Engineer: The target is a DUF6705 domain-containing protein from Flavobacteriales: MKNILVIILALSINQLLGQNCTSYTEVPLRTWTDIPENQCYYLKDIDNEFVDYSGTWKGTWNNKTIYITFSKVSAHYDDFDKYYEDVLIGKFKVLDMSGGVLFDNTNSSAKPKIRGGGPVKDQSKYSFSYTDRDICNIGGRIEISFSNPSKTQLNWKYSQDSQMIYPSCPYYGSANFPEALPKSTVLTKQ

The starting design is an 83-residue minibinder: GSPQLKNPPPKRAVREVVDEALRLYAEGKSLEEIERLLRERSGLPLEIIQVIVAFVEKYAEDGPNIRKFFVRLVLAQFYDDED

The two are predicted to dock like this:
Amino acid sequence: MKNILVIILALSINQLLGQNCTSYTEVPLRTWTDIPENQCYYLKDIDNEFVDYSGTWKGTWNNKTIYITFSKVSAHYDDFDKYYEDVLIGKFKVLDMSGGVLFDNTNSSAKPKIRGGGPVKDQSKYSFSYTDRDICNIGGRIEISFSNPSKTQLNWKYSQDSQMIYPSCPYYGSANFPEALPKSTVLTKQ
Amino acid sequence: GSPQLKNPPPKRAVREVVDEALRLYAEGKSLEEIERLLRERSGLPLEIIQVIVAFVEKYAEDGPNIRKFFVRLVLAQFYDDED
């Protein structure tokens, strides 16, 4: 009887403490079934797919240059989905033709504007959400994939979402609404 | 910035309505019918519902990861601190 009461209390305490896991249930990053919430599941990059994406990449478009750095965040806890996952994040700097800085979040401690969502099922692609708090929360979906066997070039595709722009936006009605990211380009590993 | 919502809905409520929109789409409902049902059932502001419906059109065919992107992108239009 006393041991049953202690077990019940221990289970209740674990529920109150939330997501403090003593161990993980590790599953491959490429798991397409629903992941149980609040059970210490961890979508892990077991196959080390992220190592080849990681680093700084350079691209050009419309007389601008982008430098984007991808890095792995291990065991990121998503408070919304309530499990852990390995993700890539992206931070970028964009220069004009004269080397002037147009956009730069490479040294920011704020949440990354480019946040990993996972690999694309049955494809050698990785996808991100992009949201730019400095440009009225515009954003969309970014997909990357290697364009060559040596993994020194990335295809980059950004599909911007339609959204309402409100008068509170500093760029409302602007003839030259800012674009920090290319829609389609090839990035070269630096 | 983002539009200012008075008494914004809980973020999990937005996730639940996204899940419902995707179920209705999988059942073969038209975008017009999905919008009507979400307006009737969800209690969400019209602005959020309209974005959800636009994203169903854009993303619903993209496979099993769609919900994570969908919710993030919807919330980013209306909330300051969301993933």

How does it sit?

Analyst: Every structure and binding effect here is computed, not measured. The binder's fourth helix lies across the target's strands, with Phe69 against target Gly117 and Ser127 to Ser129. Its third helix meets target Arg141 and Asp161, and its first reaches the target loop around Phe80.

Engineer: What does G1S/E82Y do?

Analyst: It is predicted to be neutral, so the start remains the parent, the design each variant builds on. Near the binder's ends, residue 1 only grazes the target either way, while Tyr82 trades glutamate's faint contacts for packing on target Thr131.

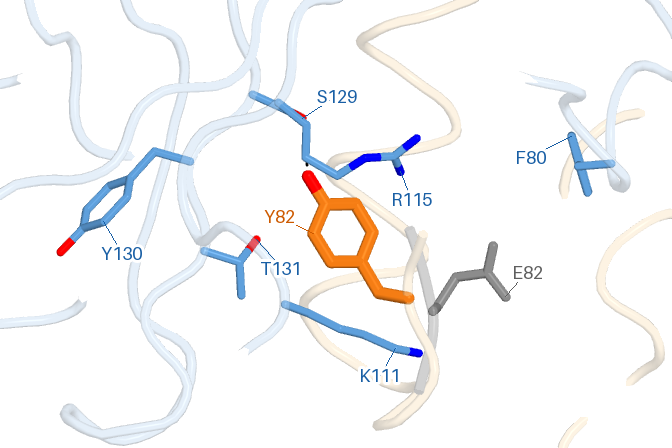
E82Y near target Lys111, Arg115 and Thr131, with the old side chain gray, the new one orange and target residues blue. Each close-up shows one of several predicted models, with close polar atoms joined by dashes; a bond that most other predictions lack is treated as absent in the text.

Engineer: And R12N/R72K?

Analyst: The modelled interface deteriorates sharply. In the parent, binder Arg12 has no stable contact, while Arg72 in helix 4 hydrogen-bonds to the backbone of target Gly116. Lysine may not reproduce that bond, but the variant cannot be placed reliably enough to tell.

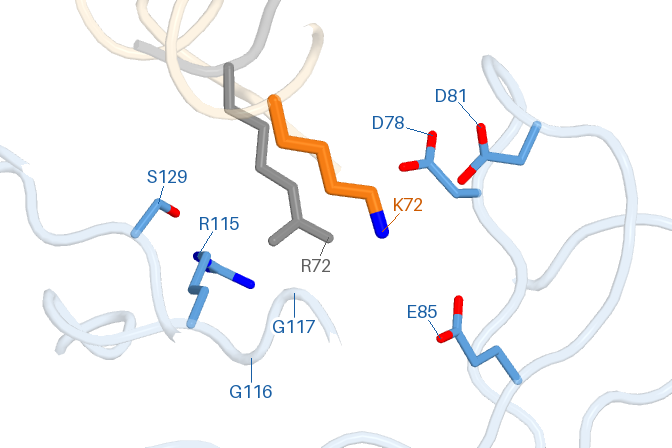
R72K near target Arg115, Gly116 and Ser129.

Engineer: What about R72E/L75M?

Analyst: This is a poorer predicted binder, again with an uncertain pose. Binder Leu75 has no lasting contact to lose, so I suspect position 72, where glutamate's side chain cannot donate arginine's hydrogen bond.

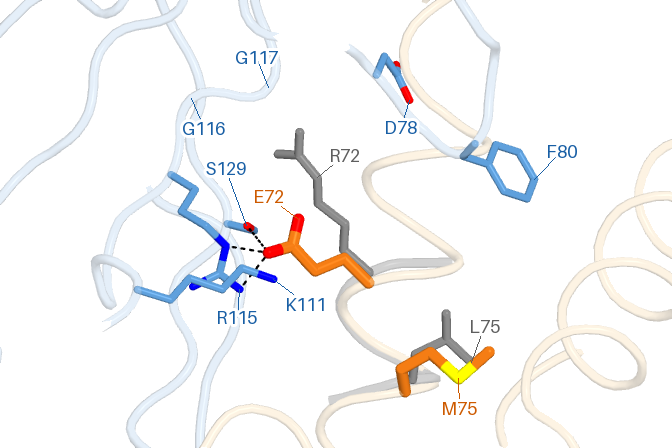
R72E/L75M near target Phe80, Arg115 and Gly116.

Engineer: How does N65S/R72V fare?

Analyst: The calculation disfavors it. In helix 4, Ser65 only brushes the target, as asparagine does, and Val72 loses the bond to target Gly116. Every variant replacing Arg72 suffers, suggesting that it matters, though none changes it alone.

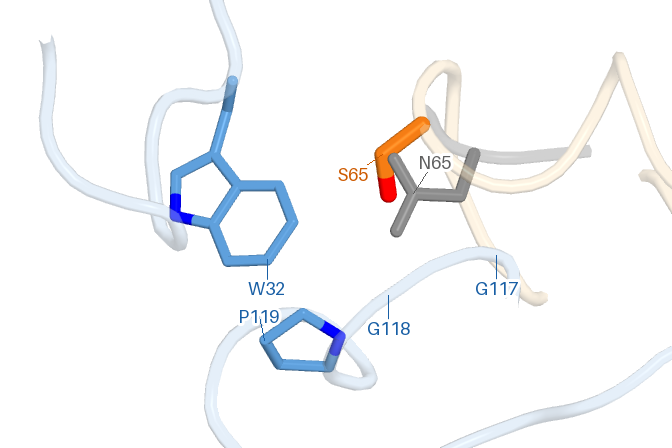
N65S near target Trp32, Gly117 and Pro119.

Engineer: And R15K/G63D?

Analyst: The modelled interface improves greatly, and this becomes the parent. In helix 1, Lys15 keeps arginine's packing on target Phe80 and salt bridge to target Asp81, but drops the links to target Glu37 and the Phe80 backbone. Binder loop residue 63 has no persistent contact before or after. Elsewhere, binder Glu61 takes over from Asp62 in pairing with target Arg141, and binder Asn65 settles onto target Gly117. These shifts do not clearly explain so large a gain.

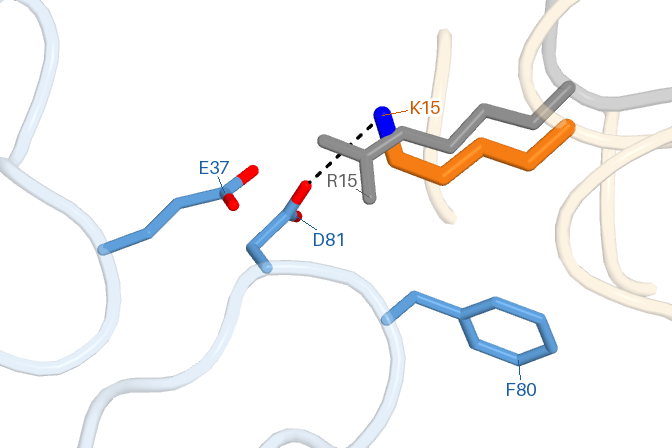
R15K near target Glu37, Phe80 and Asp81.

Engineer: What happens with P3Q/N65Q?

Analyst: It is predicted to weaken binding greatly. The parent's Asn65 lies against target Gly117 and Gly118 and hydrogen-bonds to the target backbone at Gly118 and Pro119. The longer glutamine rests on target Trp32 instead. Since Gln3 in the binder's opening loop hardly reaches the target, that lost fit is the likelier cause.

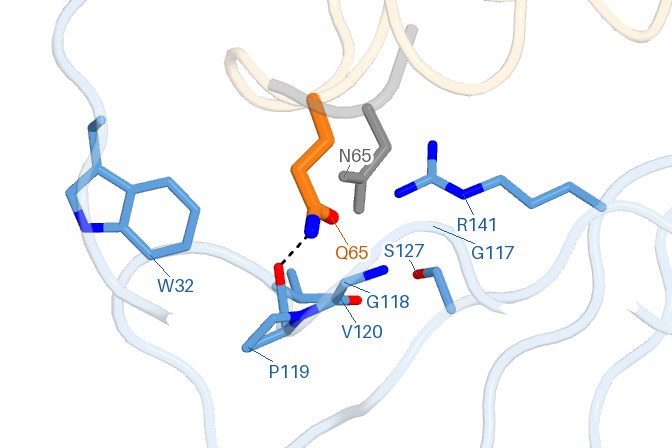
N65Q near target Trp32, Gly118 and Pro119.

Engineer: And R12Y/D63R?

Analyst: The calculation strongly disfavors it. Binder Tyr12 loses the hydrogen bond that arginine now makes to the backbone of target Phe80. Binder Arg63 pairs with target Glu143 but brings positive charge close to target Arg141. Either the lost bond or the repulsion could contribute.

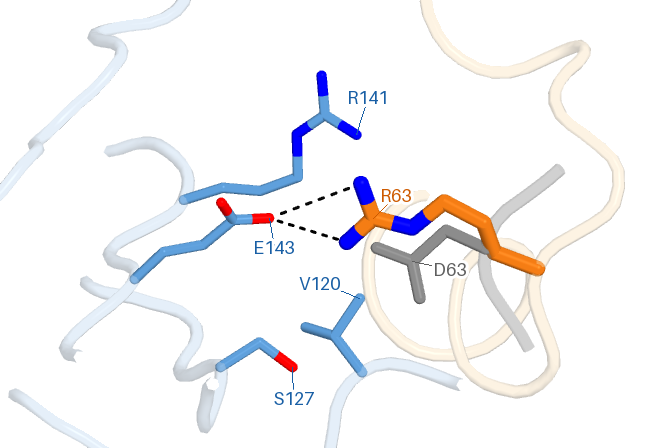
D63R near target Arg141 and Glu143.

Engineer: What about F55N/N65Y?

Analyst: It is a better predicted binder, and both replacements carry forward. In helix 3, Asn55 adds a hydrogen bond to the backbone of target Ser162, where phenylalanine only packs. Binder Tyr65 gives up asparagine's backbone bonds for one to target Leu29, and extends its packing from the target's glycines to Trp32, Leu43 and Pro119. A flat ring plausibly suits the surface that glycines leave open, though neither replacement can take sole credit.

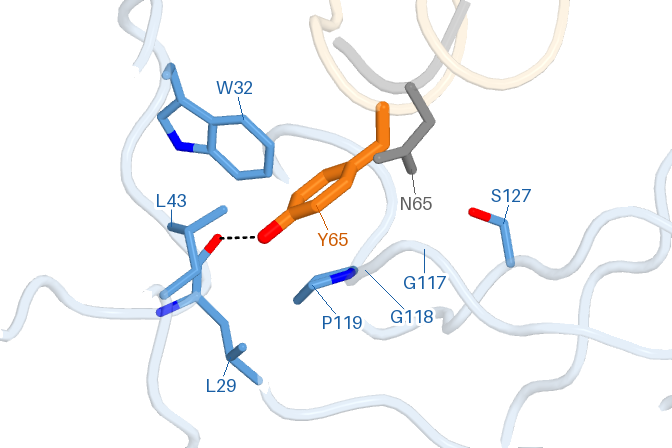
N65Y near target Leu29, Trp32, Leu43 and Gly118.

Engineer: How about K58V/Q77I?

Analyst: The modelled interface holds level, so the parent stays. In helix 3, Val58 loses lysine's salt bridge to target Asp161 and hydrogen bonds to target Ser159 and Gln160, while its backbone bonds to target Arg141. Binder Ile77 rests on target Gln163 just as glutamine does. The lysine's polar network appears dispensable in this pairing.

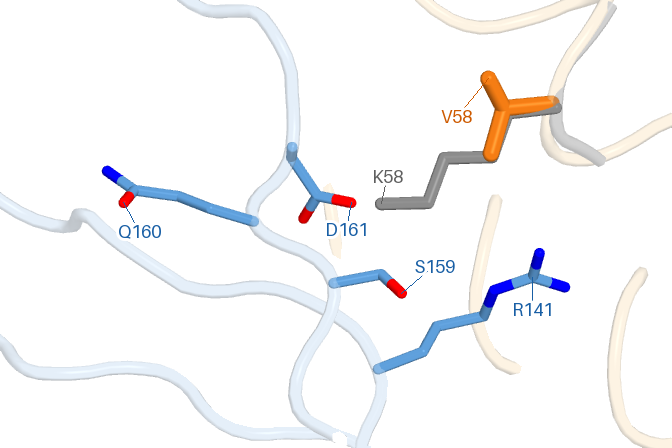
K58V near target Arg141, Ser159 and Asp161.

Engineer: And K11W/F69W?

Analyst: This pair is predicted to be strongly deleterious. In helix 1, residue 11 leans on target Phe80 either way. Binder Trp69 loses phenylalanine's packing on target Gly116, Phe128 and Ser129, despite gaining a bond to the target's Gly117 backbone and contact with its Arg141. Binder Arg12 and Lys15 also let go of target Phe80. Either bulky ring may be displacing its neighbors.

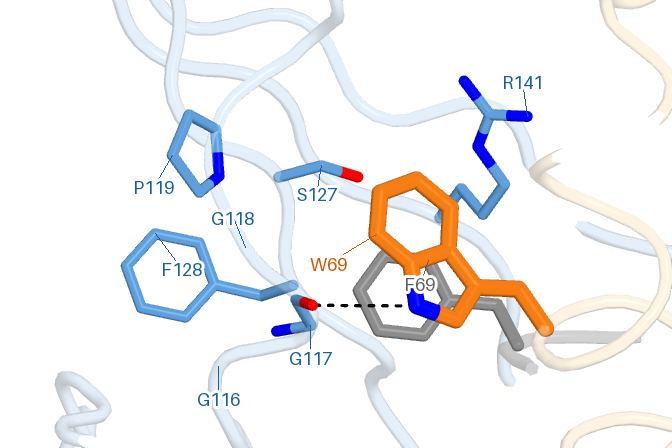
F69W near target Gly117, Ser127 and Arg141.

Engineer: What does I66L do alone?

Analyst: Predicted binding is essentially unchanged, and it is not kept. Both isomers pack from helix 4 against target Arg141, so branching seems to matter little here.

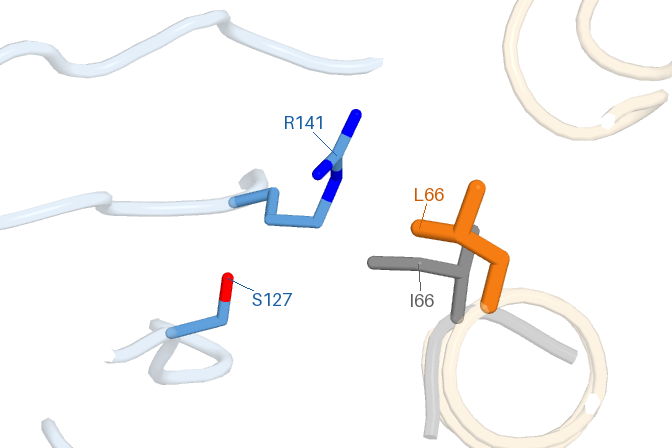
I66L near target Ser127 and Arg141.

Engineer: And K68V/L75I?

Analyst: The modelled interface deteriorates. In helix 4, Lys68 forms salt bridges with target Asp78 and Glu85 and a hydrogen bond with target Tyr83, which the short, uncharged valine cannot make. Binder Ile75 also loses leucine's contact with target Phe80, so both replacements may contribute.

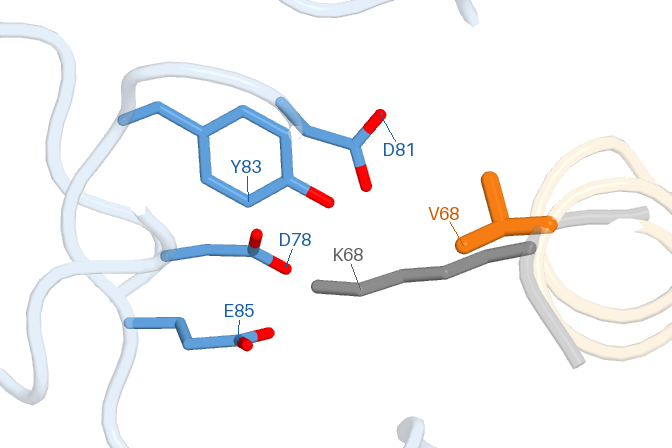
K68V near target Asp78, Tyr83 and Glu85.

Engineer: What about R12K/E82D?

Analyst: The calculation is indifferent, and the parent stands. Binder Lys12 preserves arginine's charge and its contacts with target Glu37 and Phe80. Asp82 in the binder's tail picks up target Lys111 without evident benefit.

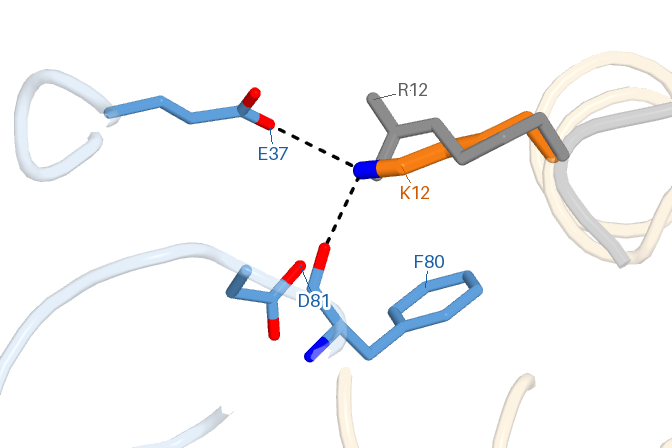
R12K near target Glu37 and Phe80.

Engineer: How does E61D/A76W compare?

Analyst: It is predicted to be neutral and is not retained. The binder's shorter Asp61 loses the salt bridge to target Arg141, while Trp76 in helix 4 keeps alanine's contact with target Thr131 and adds packing on target Arg115. The effects may cancel, or both may be small.

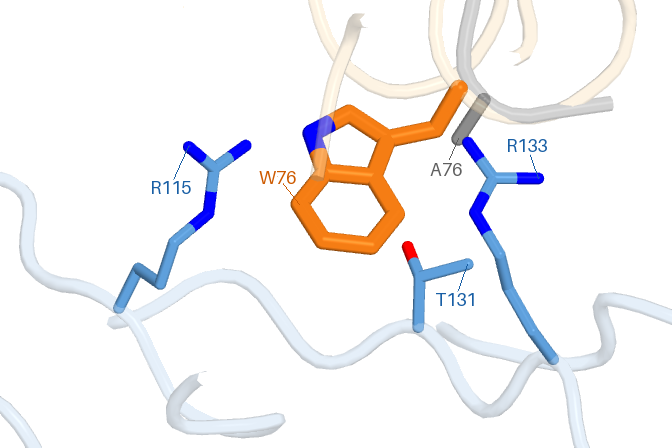
A76W near target Arg115, Thr131 and Arg133.

Engineer: And F69I?

Analyst: It is predicted to strengthen binding and becomes the parent. Binder Ile69 gives up target Gly116 but still covers target Gly117 and Ser127 to Ser129, while binder Leu73 moves from target Asp161 onto Ser129 and Gly140. A smaller hydrophobic side chain may let the helix seat better on these strands.

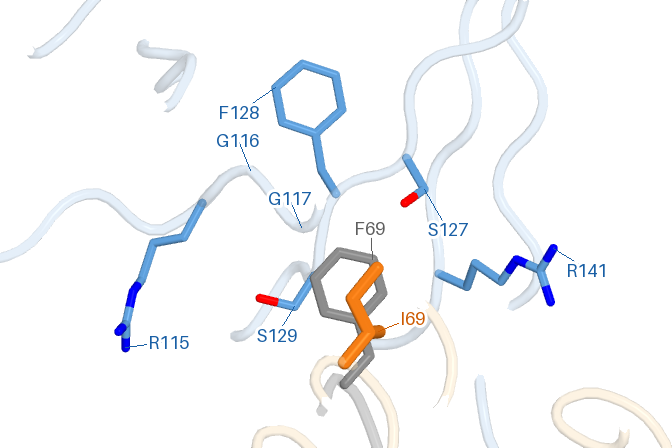
F69I near target Gly117, Ser127, Phe128 and Ser129.

Engineer: What happens with R67S/L75Q?

Analyst: It is a comparable predicted binder, leaving the parent in place. In helix 4, Ser67 loses the salt bridge to target Asp34, and Gln75 only skims target Phe80, where leucine packs. Neither contact seems essential.

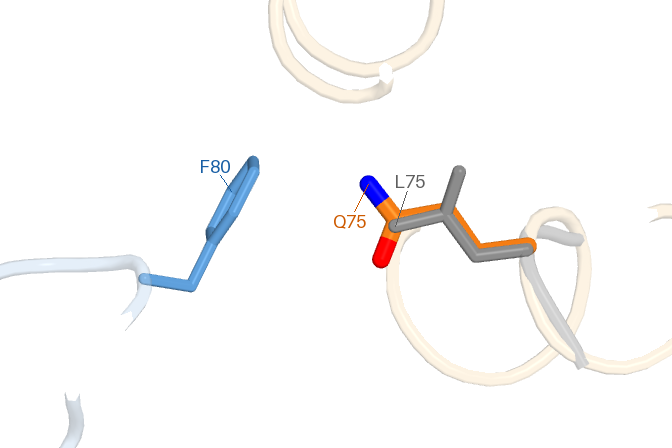
L75Q near target Phe80.

Engineer: And E47I?

Analyst: The calculation shows no real preference, so it is not adopted. In helix 3, Ile47 keeps glutamate's contact with target Met164 and adds target Tyr166, apparently to little effect.

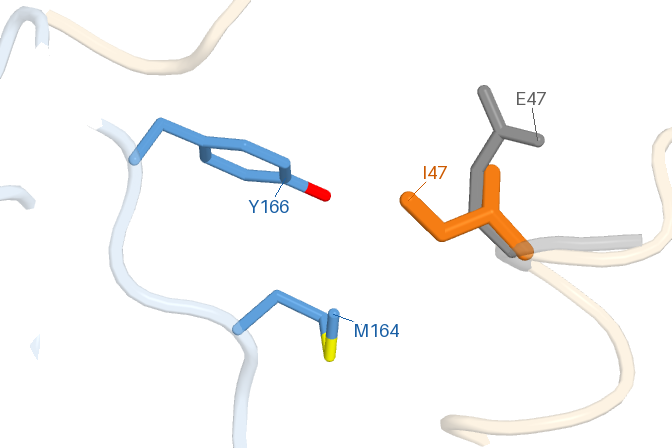
E47I near target Met164 and Tyr166.

Engineer: Which design is best overall?

Analyst: R15K/F55N/G63D/N65Y/F69I is a far better predicted binder than the start, with a confidently modelled interface: GSPQLKNPPPKRAVKEVVDEALRLYAEGKSLEEIERLLRERSGLPLEIIQVIVANVEKYAEDDPYIRKIFVRLVLAQFYDDED

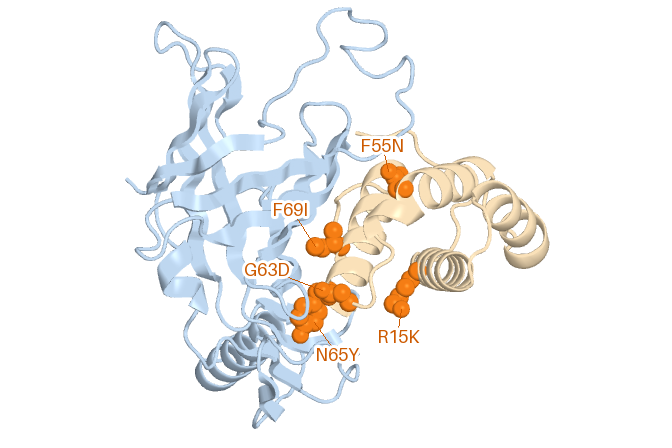
The final complex, with the target pale blue, the binder pale orange and side chains that differ from the start as orange spheres.

Engineer: What does this target want from a binder?

Analyst: The predictions favor a helix fitted closely to the target's glycine-rich strand. On the binder, that means a compact hydrophobic residue at 69, the only gain isolated by a single replacement. Paired replacements point to tyrosine at 65 for packing and a backbone bond, lysine at 68 facing target Glu85, and arginine at 72 bonding to the target backbone. Around that core, the favored binder has Asn55 against target Ser162, Asp63 in the loop before helix 4, and Lys15 and a basic residue 12 beside target Phe80.

The calculation disfavors variants that replace binder Arg72 or Lys68, or that carry glutamine at 65, tryptophans at 11 and 69, or tyrosine at 12 with arginine at 63. Extra contacts from binder positions 47, 76 and 82 bring no predicted gain in these variants.